The surface we are looking at is formed mostly by short stretches of helix and their neighbouring loops, with hydrophobic side chains, charged groups and exposed backbone close together. It belongs to the EIIB type-1 domain of the PTS system MurNAc-GlcNAc-specific EIIBC component from Staphylococcus haemolyticus.

Here is the target: QQLAHHILDAVGGIDNVDNIIHCMTRVRLKINNETQVDYPKLKNIEGVLGVIQDERLQIVVGPGTVNEVSAEMVKLSGVQLGE

And here is our starting binder, an antibody Fv: VH: EVTLKESGPALVKPTQTLTLTCTFSGFSRSTKGMNFGWIRQPPGKALEWLANINHNDNKFYNPSLKNRLTISKDTSKNQVVLTMTNMDPVDTATYYCARRSLSGFDVWGQGTMVTVSS VL: DIQMTQSPSSLSASVGDRVTITCLASEDINAYLAWYQQKPGKAPKLLIYADDELESGVPSRFSGSGSGTDYTLTISSLQPEDFATYYCQQHNIRLSTFGGGTKVEIK

Here is the predicted structure of the unmutated complex.
Amino acid sequence: QQLAHHILDAVGGIDNVDNIIHCMTRVRLKINNETQVDYPKLKNIEGVLGVIQDERLQIVVGPGTVNEVSAEMVKLSGVQLGE
Amino acid sequence: EVTLKESGPALVKPTQTLTLTCTFSGFSRSTKGMNFGWIRQPPGKALEWLANINHNDNKFYNPSLKNRLTISKDTSKNQVVLTMTNMDPVDTATYYCARRSLSGFDVWGQGTMVTVSS
Amino acid sequence: DIQMTQSPSSLSASVGDRVTITCLASEDINAYLAWYQQKPGKAPKLLIYADDELESGVPSRFSGSGSGTDYTLTISSLQPEDFATYYCQQHNIRLSTFGGGTKVEIK
């Protein structure tokens, strides 16, 4: 399953993500241009449990998945995983 | 419609430093937010990845060559630059620049042949 | 370091044949694998990304499959324009390793 790939595609590609943080169930992305985020596509991805637009774009993926998805997003984008 | 063109010397002497420039052009995209890589191919041999640079200016190098390589962007000139020190005849190859996207290296330059010879 | 081992290194086939090329990664690459086609004197062309996704404009006779460490490129009915060298690549920005290539030749 390529959940990380599908998320990155839906948020406007690897160049639209500035920074990645995660917590127990969520990946939190700093987005460069919000008009490039396809929210309907993002919400429909299998494995995305919820989407919350706040200071960061928050993507709920669940506690058993978040670490792997975050690590794979870093491998694809080269964006630093923050704290 | 993105195009890439490599430029640099065709002939380099052993021990010299190679500098290659990749010029990016396109109507619909800013070069500031783009990701690039360099790949080489010795005659008759396999592709070998050299370096990547992402939109945040993070740089990544083939570990076997990391002490010899430097990649950078000059966004004011829409250019990506690769420098490789201490050239040797075994470094004779066609050098490619390519755009790195989520789909892989989806746009490639034509390549430039660099011969390293006394 | 991740090694990408392609097999076979070369093969001979006829137009209409089904061709299968394999790529083994030395560790799990989670399906982040691309396939490229290269003709003599030309730059490589991306065929397949994310293991099984066809790049735009690539004929449907090309397909990718696999998981974990084992990946396969299949050409279901070889055409004259498919005689070329094929490369797999892991799509990791820190180490974007290519396989050694598979040359597909006319029989």

Every structure and verdict here comes from prediction, with no affinity measured. Numbering runs sequentially along each chain. Antibody residues are marked heavy or light, and the rest are the target's. We compare each variant with the baseline, the best design so far.

## Variant 1

We begin with heavy G33R in CDR-H1, light A31G in CDR-L1 and light R94M in CDR-L3. The glycine grazes D15, the alanine rests on Q2, and the arginine has no steady partner.

The trio outperforms the start in silico and becomes the baseline. Heavy R33 forms a salt bridge with D18, hydrogen-bonds to the D15 backbone and lies against N32. Light M94 meets S77 and G78, while light G31 mostly releases Q2. The new charge pair plausibly helps, but this comparison cannot divide the credit.

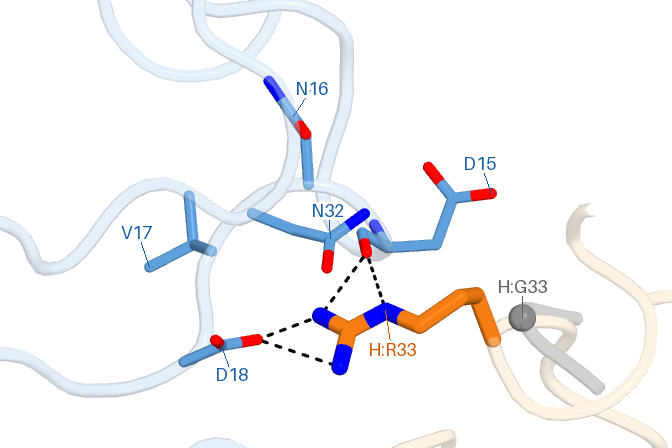
Heavy G33R near target D15, D18 and N32, with the old side chain gray, the new one orange and target residues blue. Throughout, dashed lines are the polar contacts of just the one model drawn; the discussion ignores those that don't recur across predictions.

## Variant 2

In CDR-H2, heavy N56Q and N58R replace asparagines that hydrogen-bond to the backbone of D18 and G78, respectively.

The pair is predicted to strengthen binding slightly, and we keep both. Those bonds survive, and heavy Q56 also reaches V79, so its extra length may be useful.

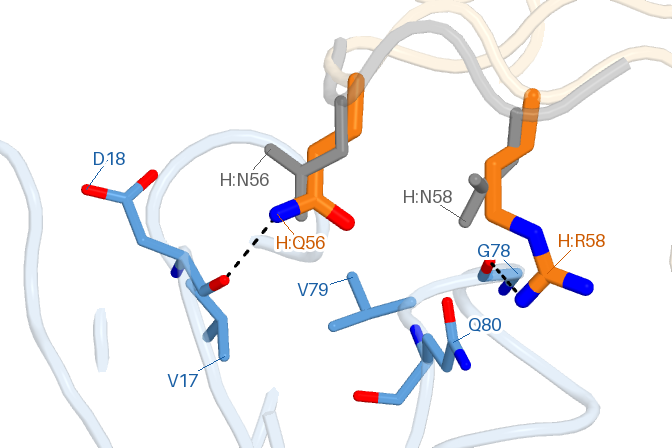
Heavy N56Q and N58R beside target D18, G78 and V79.

## Variant 3

Light N30D puts an acid in CDR-L1, replacing a residue whose backbone hydrogen-bonds to Q2.

It slightly underperforms in silico, so the baseline stands. The backbone bond remains, but the aspartate sits near the similarly charged E72. Repulsion is possible for this particular side chain, though that is no rule for every acid.

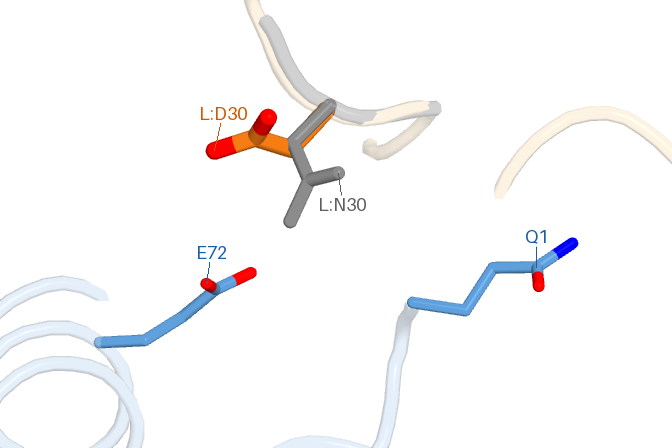
Light N30D with target Q1 and E72.

## Variant 4

Now take heavy R33H with light G31H. The arginine engages D15, D18 and N32, and the glycine's backbone bonds to Q2.

Predicted binding weakens, and neither is kept. Light H31 retains its bond and leans on Q2, but heavy H33 only skims D15. Histidine is shorter and mostly neutral, making the lost salt bridge a likely cause.

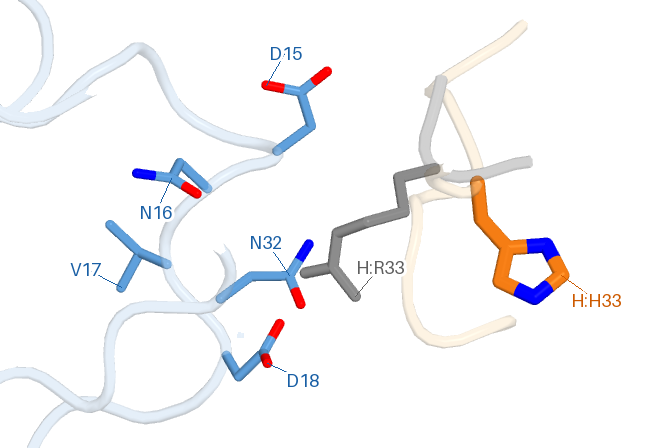
Heavy R33H with target D15, D18 and N32.

## Variant 5

Heavy R33G, on its own, removes the side chain that reaches D15, D18 and N32.

This variant underperforms the baseline in silico. Glycine hardly meets D15, and a salt bridge from heavy R29 to D15 does not make up the difference. With the substitution isolated, we can say the arginine contributes, and it stays.

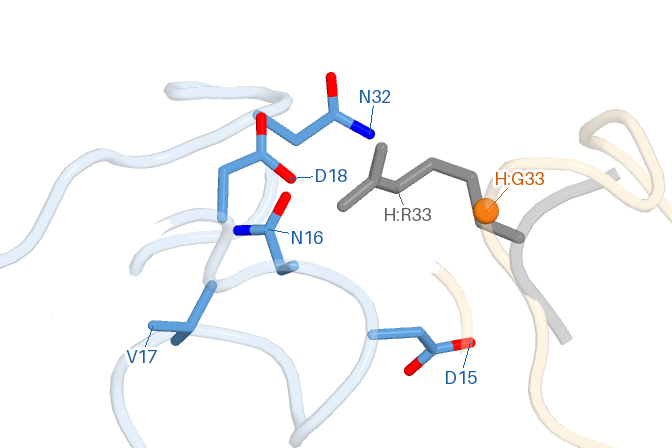
Heavy R33G beside target D15, D18 and N32.

## Variant 6

Here heavy R33G comes with heavy N35S in CDR-H1 and heavy L102V in CDR-H3. The arginine pairs with D18, the asparagine brushes I14, D15 and S77, and the leucine nestles among H5, L8, D9, I14 and L76.

The combination is predicted to weaken binding greatly, and we drop it. Heavy S35 gains hydrogen bonds to D15, but the salt bridge goes, and the smaller valine misses D9 and L76. The loss exceeds that of heavy R33G alone, implicating one or both companions.

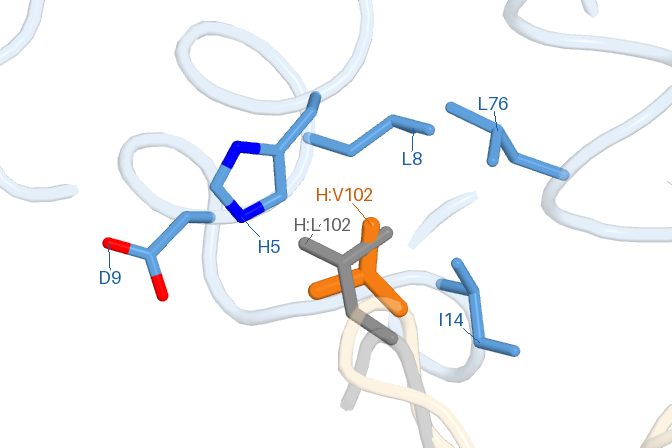
Heavy L102V among target H5, L8, D9, I14 and L76.

## Variant 7

Next are heavy R33Q, M34N and Q56H. The arginine holds D15, D18 and N32, the adjacent methionine grazes D15, and the glutamine contacts V79 and the D18 backbone.

In silico, this set underperforms by a wide margin and is discarded. Heavy Q33 bonds only to N32, heavy N34 stays peripheral, and heavy H56 trades V79 for closer engagement with D18. Its added hydrogen bond apparently cannot replace the charge pair, although losing methionine might also disturb the loop.

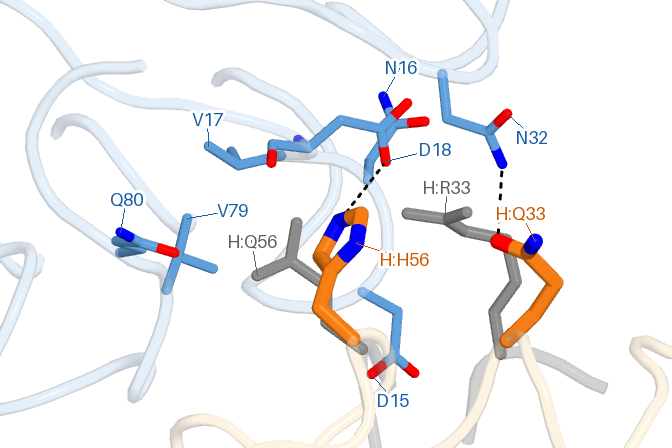
Heavy Q56H and R33Q around target D15, D18, N32 and V79.

## Variant 8

Heavy Q56N shortens the side chain that spans the D18 backbone and V79.

We see slightly weaker predicted binding, so glutamine stays. Asparagine keeps the hydrogen bond but falls short of V79, suggesting a small benefit from reach.

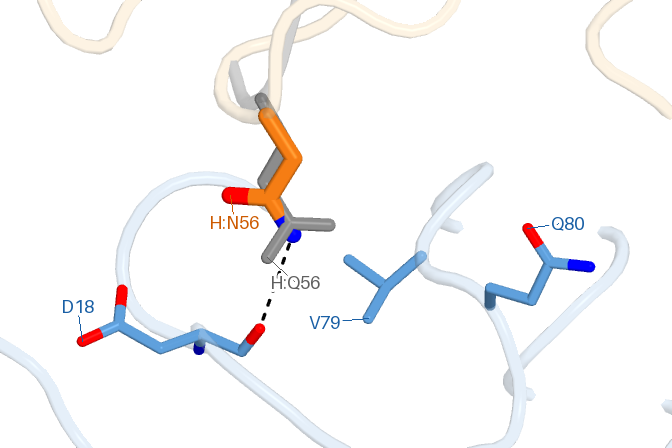
Heavy Q56N with target D18, V79 and Q80.

## Variant 9

Over in CDR-L3, light N92T changes a residue in only glancing contact with K75 and L76.

Threonine outperforms asparagine in silico and joins the baseline. Yet it touches those residues just as faintly. Elsewhere, heavy R29 gains bonds to D15 and the G12 backbone, but the local contacts do not explain the improvement.

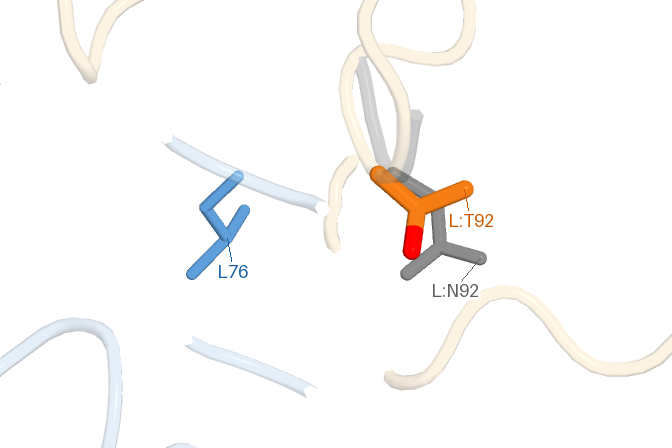
Light N92T next to target L76.

## Variant 10

Heavy R58N replaces an arginine that now lies against Q80.

The prediction is essentially unchanged, and the baseline holds. Asparagine only brushes G78 and V79, so the arginine's charge and its Q80 contact seem dispensable.

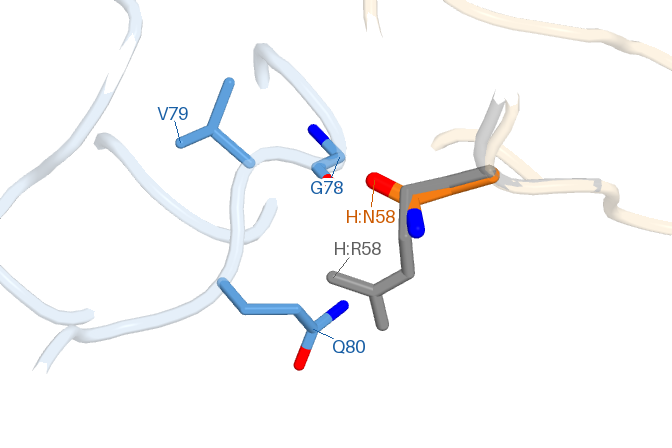
Heavy R58N along target G78, V79 and Q80.

## Variant 11

Consider heavy R29H, heavy L102I and light Y32P together. The CDR-H1 arginine bonds to G12, D15 and Q36, and the leucine occupies the patch around L8 and I14. The CDR-L1 tyrosine hydrogen-bonds to E72 and covers Q2, H5 and L76.

These substitutions are predicted to weaken binding, and none is retained. Histidine has no lasting contact, isoleucine loses D9, and proline keeps only L76. Any of those losses could matter.

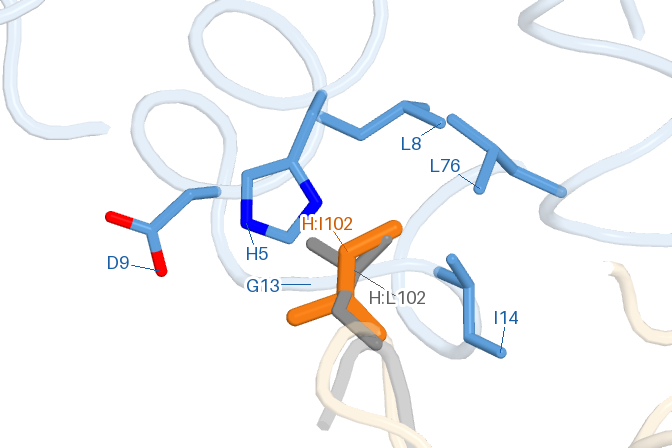
Heavy L102I with target H5, L8, D9, I14 and L76.

## Variant 12

Light T92F places an aromatic ring where threonine skims K75 and L76.

The two perform about equally in silico, so threonine remains. Phenylalanine settles against E72 and K75, while heavy R29 lets go of G12 and D15. Added local contact need not mean a better interface overall.

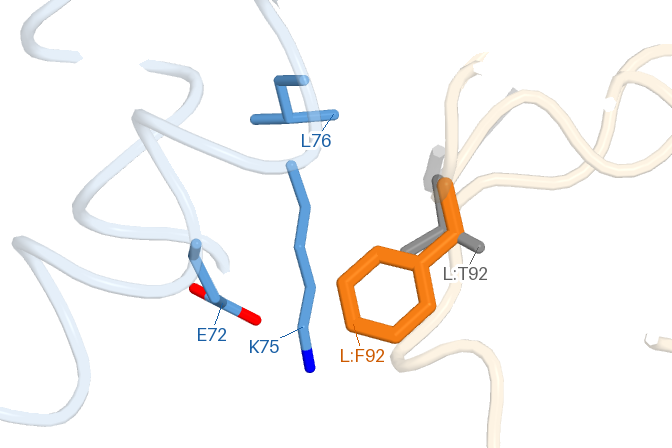
Light T92F beside target E72, K75 and L76.

## Variant 13

Back in CDR-H2, we have heavy Q56K and R58N. The glutamine bonds to the D18 backbone and touches V79, and the arginine rests on Q80.

This pair slightly outperforms the baseline in silico and replaces it. Lysine lies against D18, and asparagine makes little contact. Since heavy R58N alone is neutral, the lysine is the likelier contributor, perhaps through charge attraction, though no salt bridge is modelled.

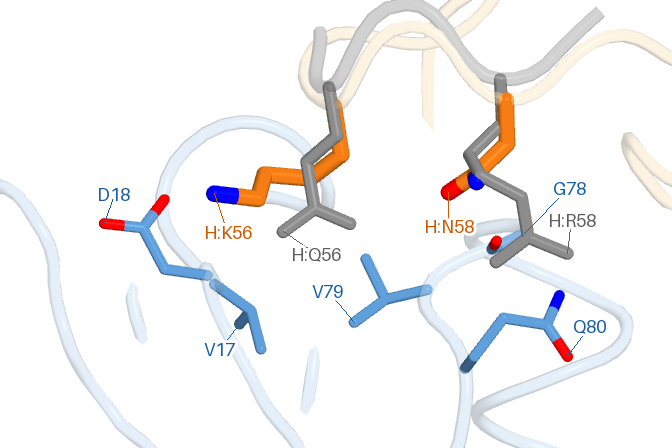
Heavy Q56K and R58N near target D18, G78, V79 and Q80.

## Variant 14

This variant combines heavy R33G with light T92I and I93F. The arginine pairs with D18, and the threonine now touches K75. Light I93 shares a backbone hydrogen bond with K75 and contacts L76 and S77.

Binding is predicted to weaken, leaving the baseline in place. Light I92 gains a backbone bond to L76, but light F93 keeps only a packing contact with K75. The missing heavy R33 could account for the decline, so the light substitutions are hard to judge.

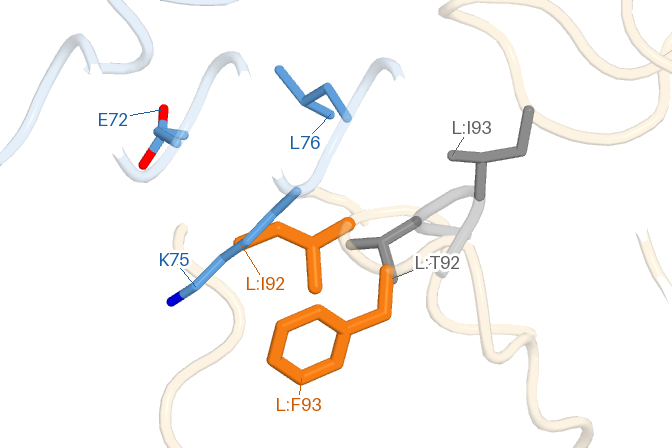
Light I93F and T92I by target E72, K75 and L76, with the old binder laid onto the new pose.

## Variant 15

Light N30H swaps out an asparagine that now hydrogen-bonds to E72 and the Q1 backbone.

Predicted binding hardly moves, and we keep asparagine. Histidine merely grazes Q1, Q2, E68 and E72, which suggests those hydrogen bonds add little.

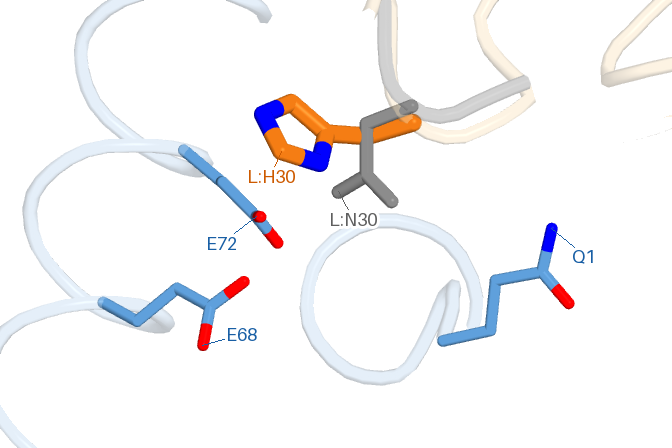
Light N30H with target Q1, E68 and E72.

## Variant 16

In CDR-H3, heavy R100F replaces an arginine with no consistent target contact in this baseline.

The substitution is predicted to strengthen binding, and we carry it forward. The ring sits against I14, and the backbone of heavy L102 gains a hydrogen bond to H5. A nonpolar side chain probably suits this hydrophobic spot better than a charge without a target partner.

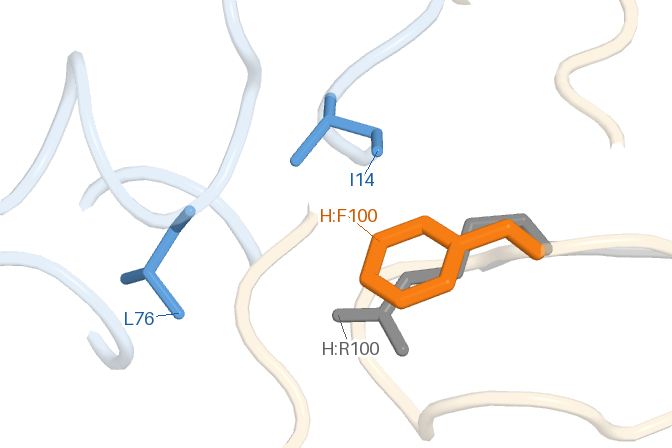
Heavy R100F near target I14 and L76.

## Variant 17

Light N30S and T92I change the asparagine bonded to E72 and the threonine resting on K75 and L76.

Together they underperform in silico and are set aside. Serine bonds to Q2 through its backbone and leaves E72, while isoleucine makes only faint contact. Given the tolerance for histidine at light 30, we might suspect the isoleucine, but neither substitution is tested alone.

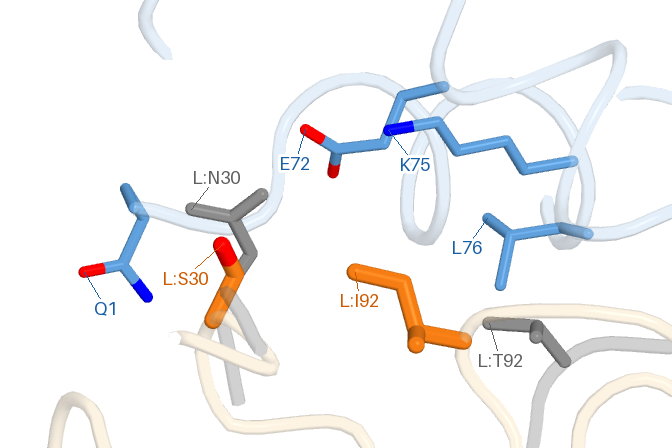
Light N30S and T92I with target Q1, E72, K75 and L76.

## Variant 18

Light N30E exchanges that same E72-bonded asparagine for glutamate.

The result is a computational tie, and the baseline stays. Glutamate approaches the like charge of E72 but also forms a salt bridge with K75. These may cancel, a compensation the shorter aspartate does not show.

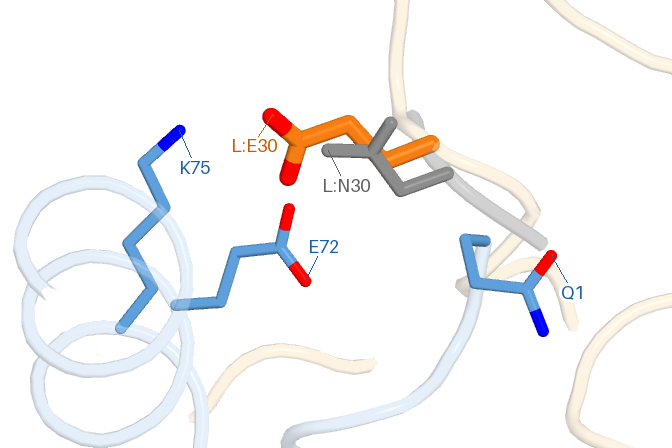
Light N30E near target Q1, E72 and K75.

## Variant 19

Heavy L102I, by itself, moves the branch point of the side chain lying among H5, L8, D9, I14 and L76.

Isoleucine underperforms in silico, so leucine stays. The D9 contact disappears while the others persist. Valine misses D9 too, suggesting that branching close to the backbone fits this site poorly.

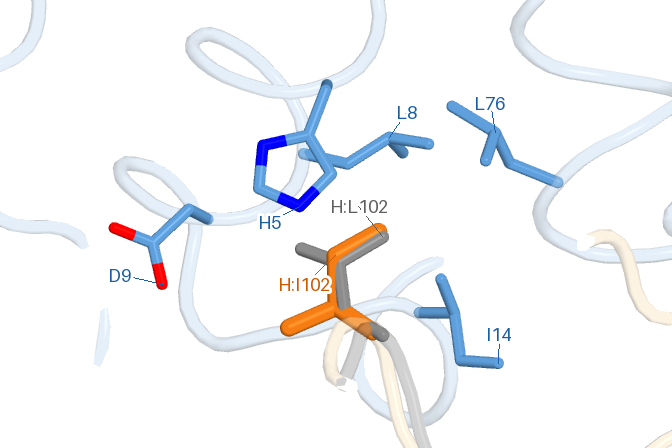
Heavy L102I amid target H5, L8, D9, I14 and L76.

## The design and its target

The best design overall is variant 16, which far outperforms the start in silico and has a confidently predicted interface. It carries heavy G33R, N56K and R100F, with light A31G, N92T and R94M.

Here is its sequence: VH: EVTLKESGPALVKPTQTLTLTCTFSGFSRSTKRMNFGWIRQPPGKALEWLANINHKDNKFYNPSLKNRLTISKDTSKNQVVLTMTNMDPVDTATYYCARFSLSGFDVWGQGTMVTVSS VL: DIQMTQSPSSLSASVGDRVTITCLASEDINGYLAWYQQKPGKAPKLLIYADDELESGVPSRFSGSGSGTDYTLTISSLQPEDFATYYCQQHTIMLSTFGGGTKVEIK

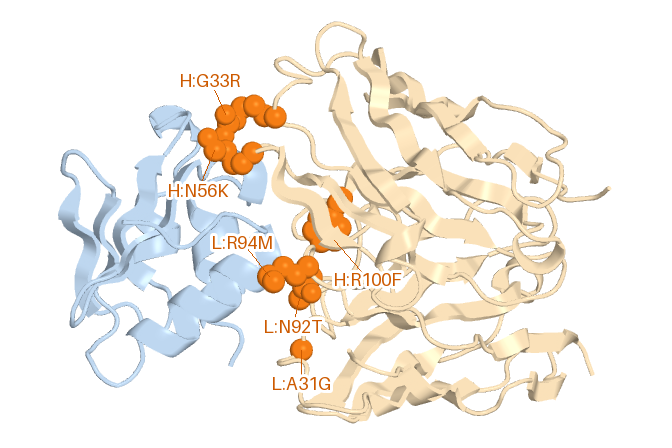
The whole final complex, with the target pale blue, the binder pale orange and side chains that differ from the start as orange spheres.

So what does this target want? The predictions favor a long, positive arginine at heavy 33 to reach D18 and the D15 backbone. Over the hydrophobic patch, they favor phenylalanine at heavy 100 against I14, and leucine at heavy 102 among H5, L8, D9, I14 and L76. Threonine is preferred to asparagine at light 92, for unclear reasons, and a longer polar or positive side chain helps slightly at heavy 56.

Around these, heavy N54 and H55 and light I93 and M94 hydrogen-bond to the target's backbone, while light Y32 bonds to E72 and covers L76, although no variant isolates their contributions. Heavy 58 and light 30 are more forgiving, apart from a small cost for aspartate at the latter.

What the predictions most clearly discourage is giving up the arginine at heavy 33, leaving arginine in place of the ring at heavy 100, or treating another branched hydrophobic residue as equivalent to leucine at heavy 102.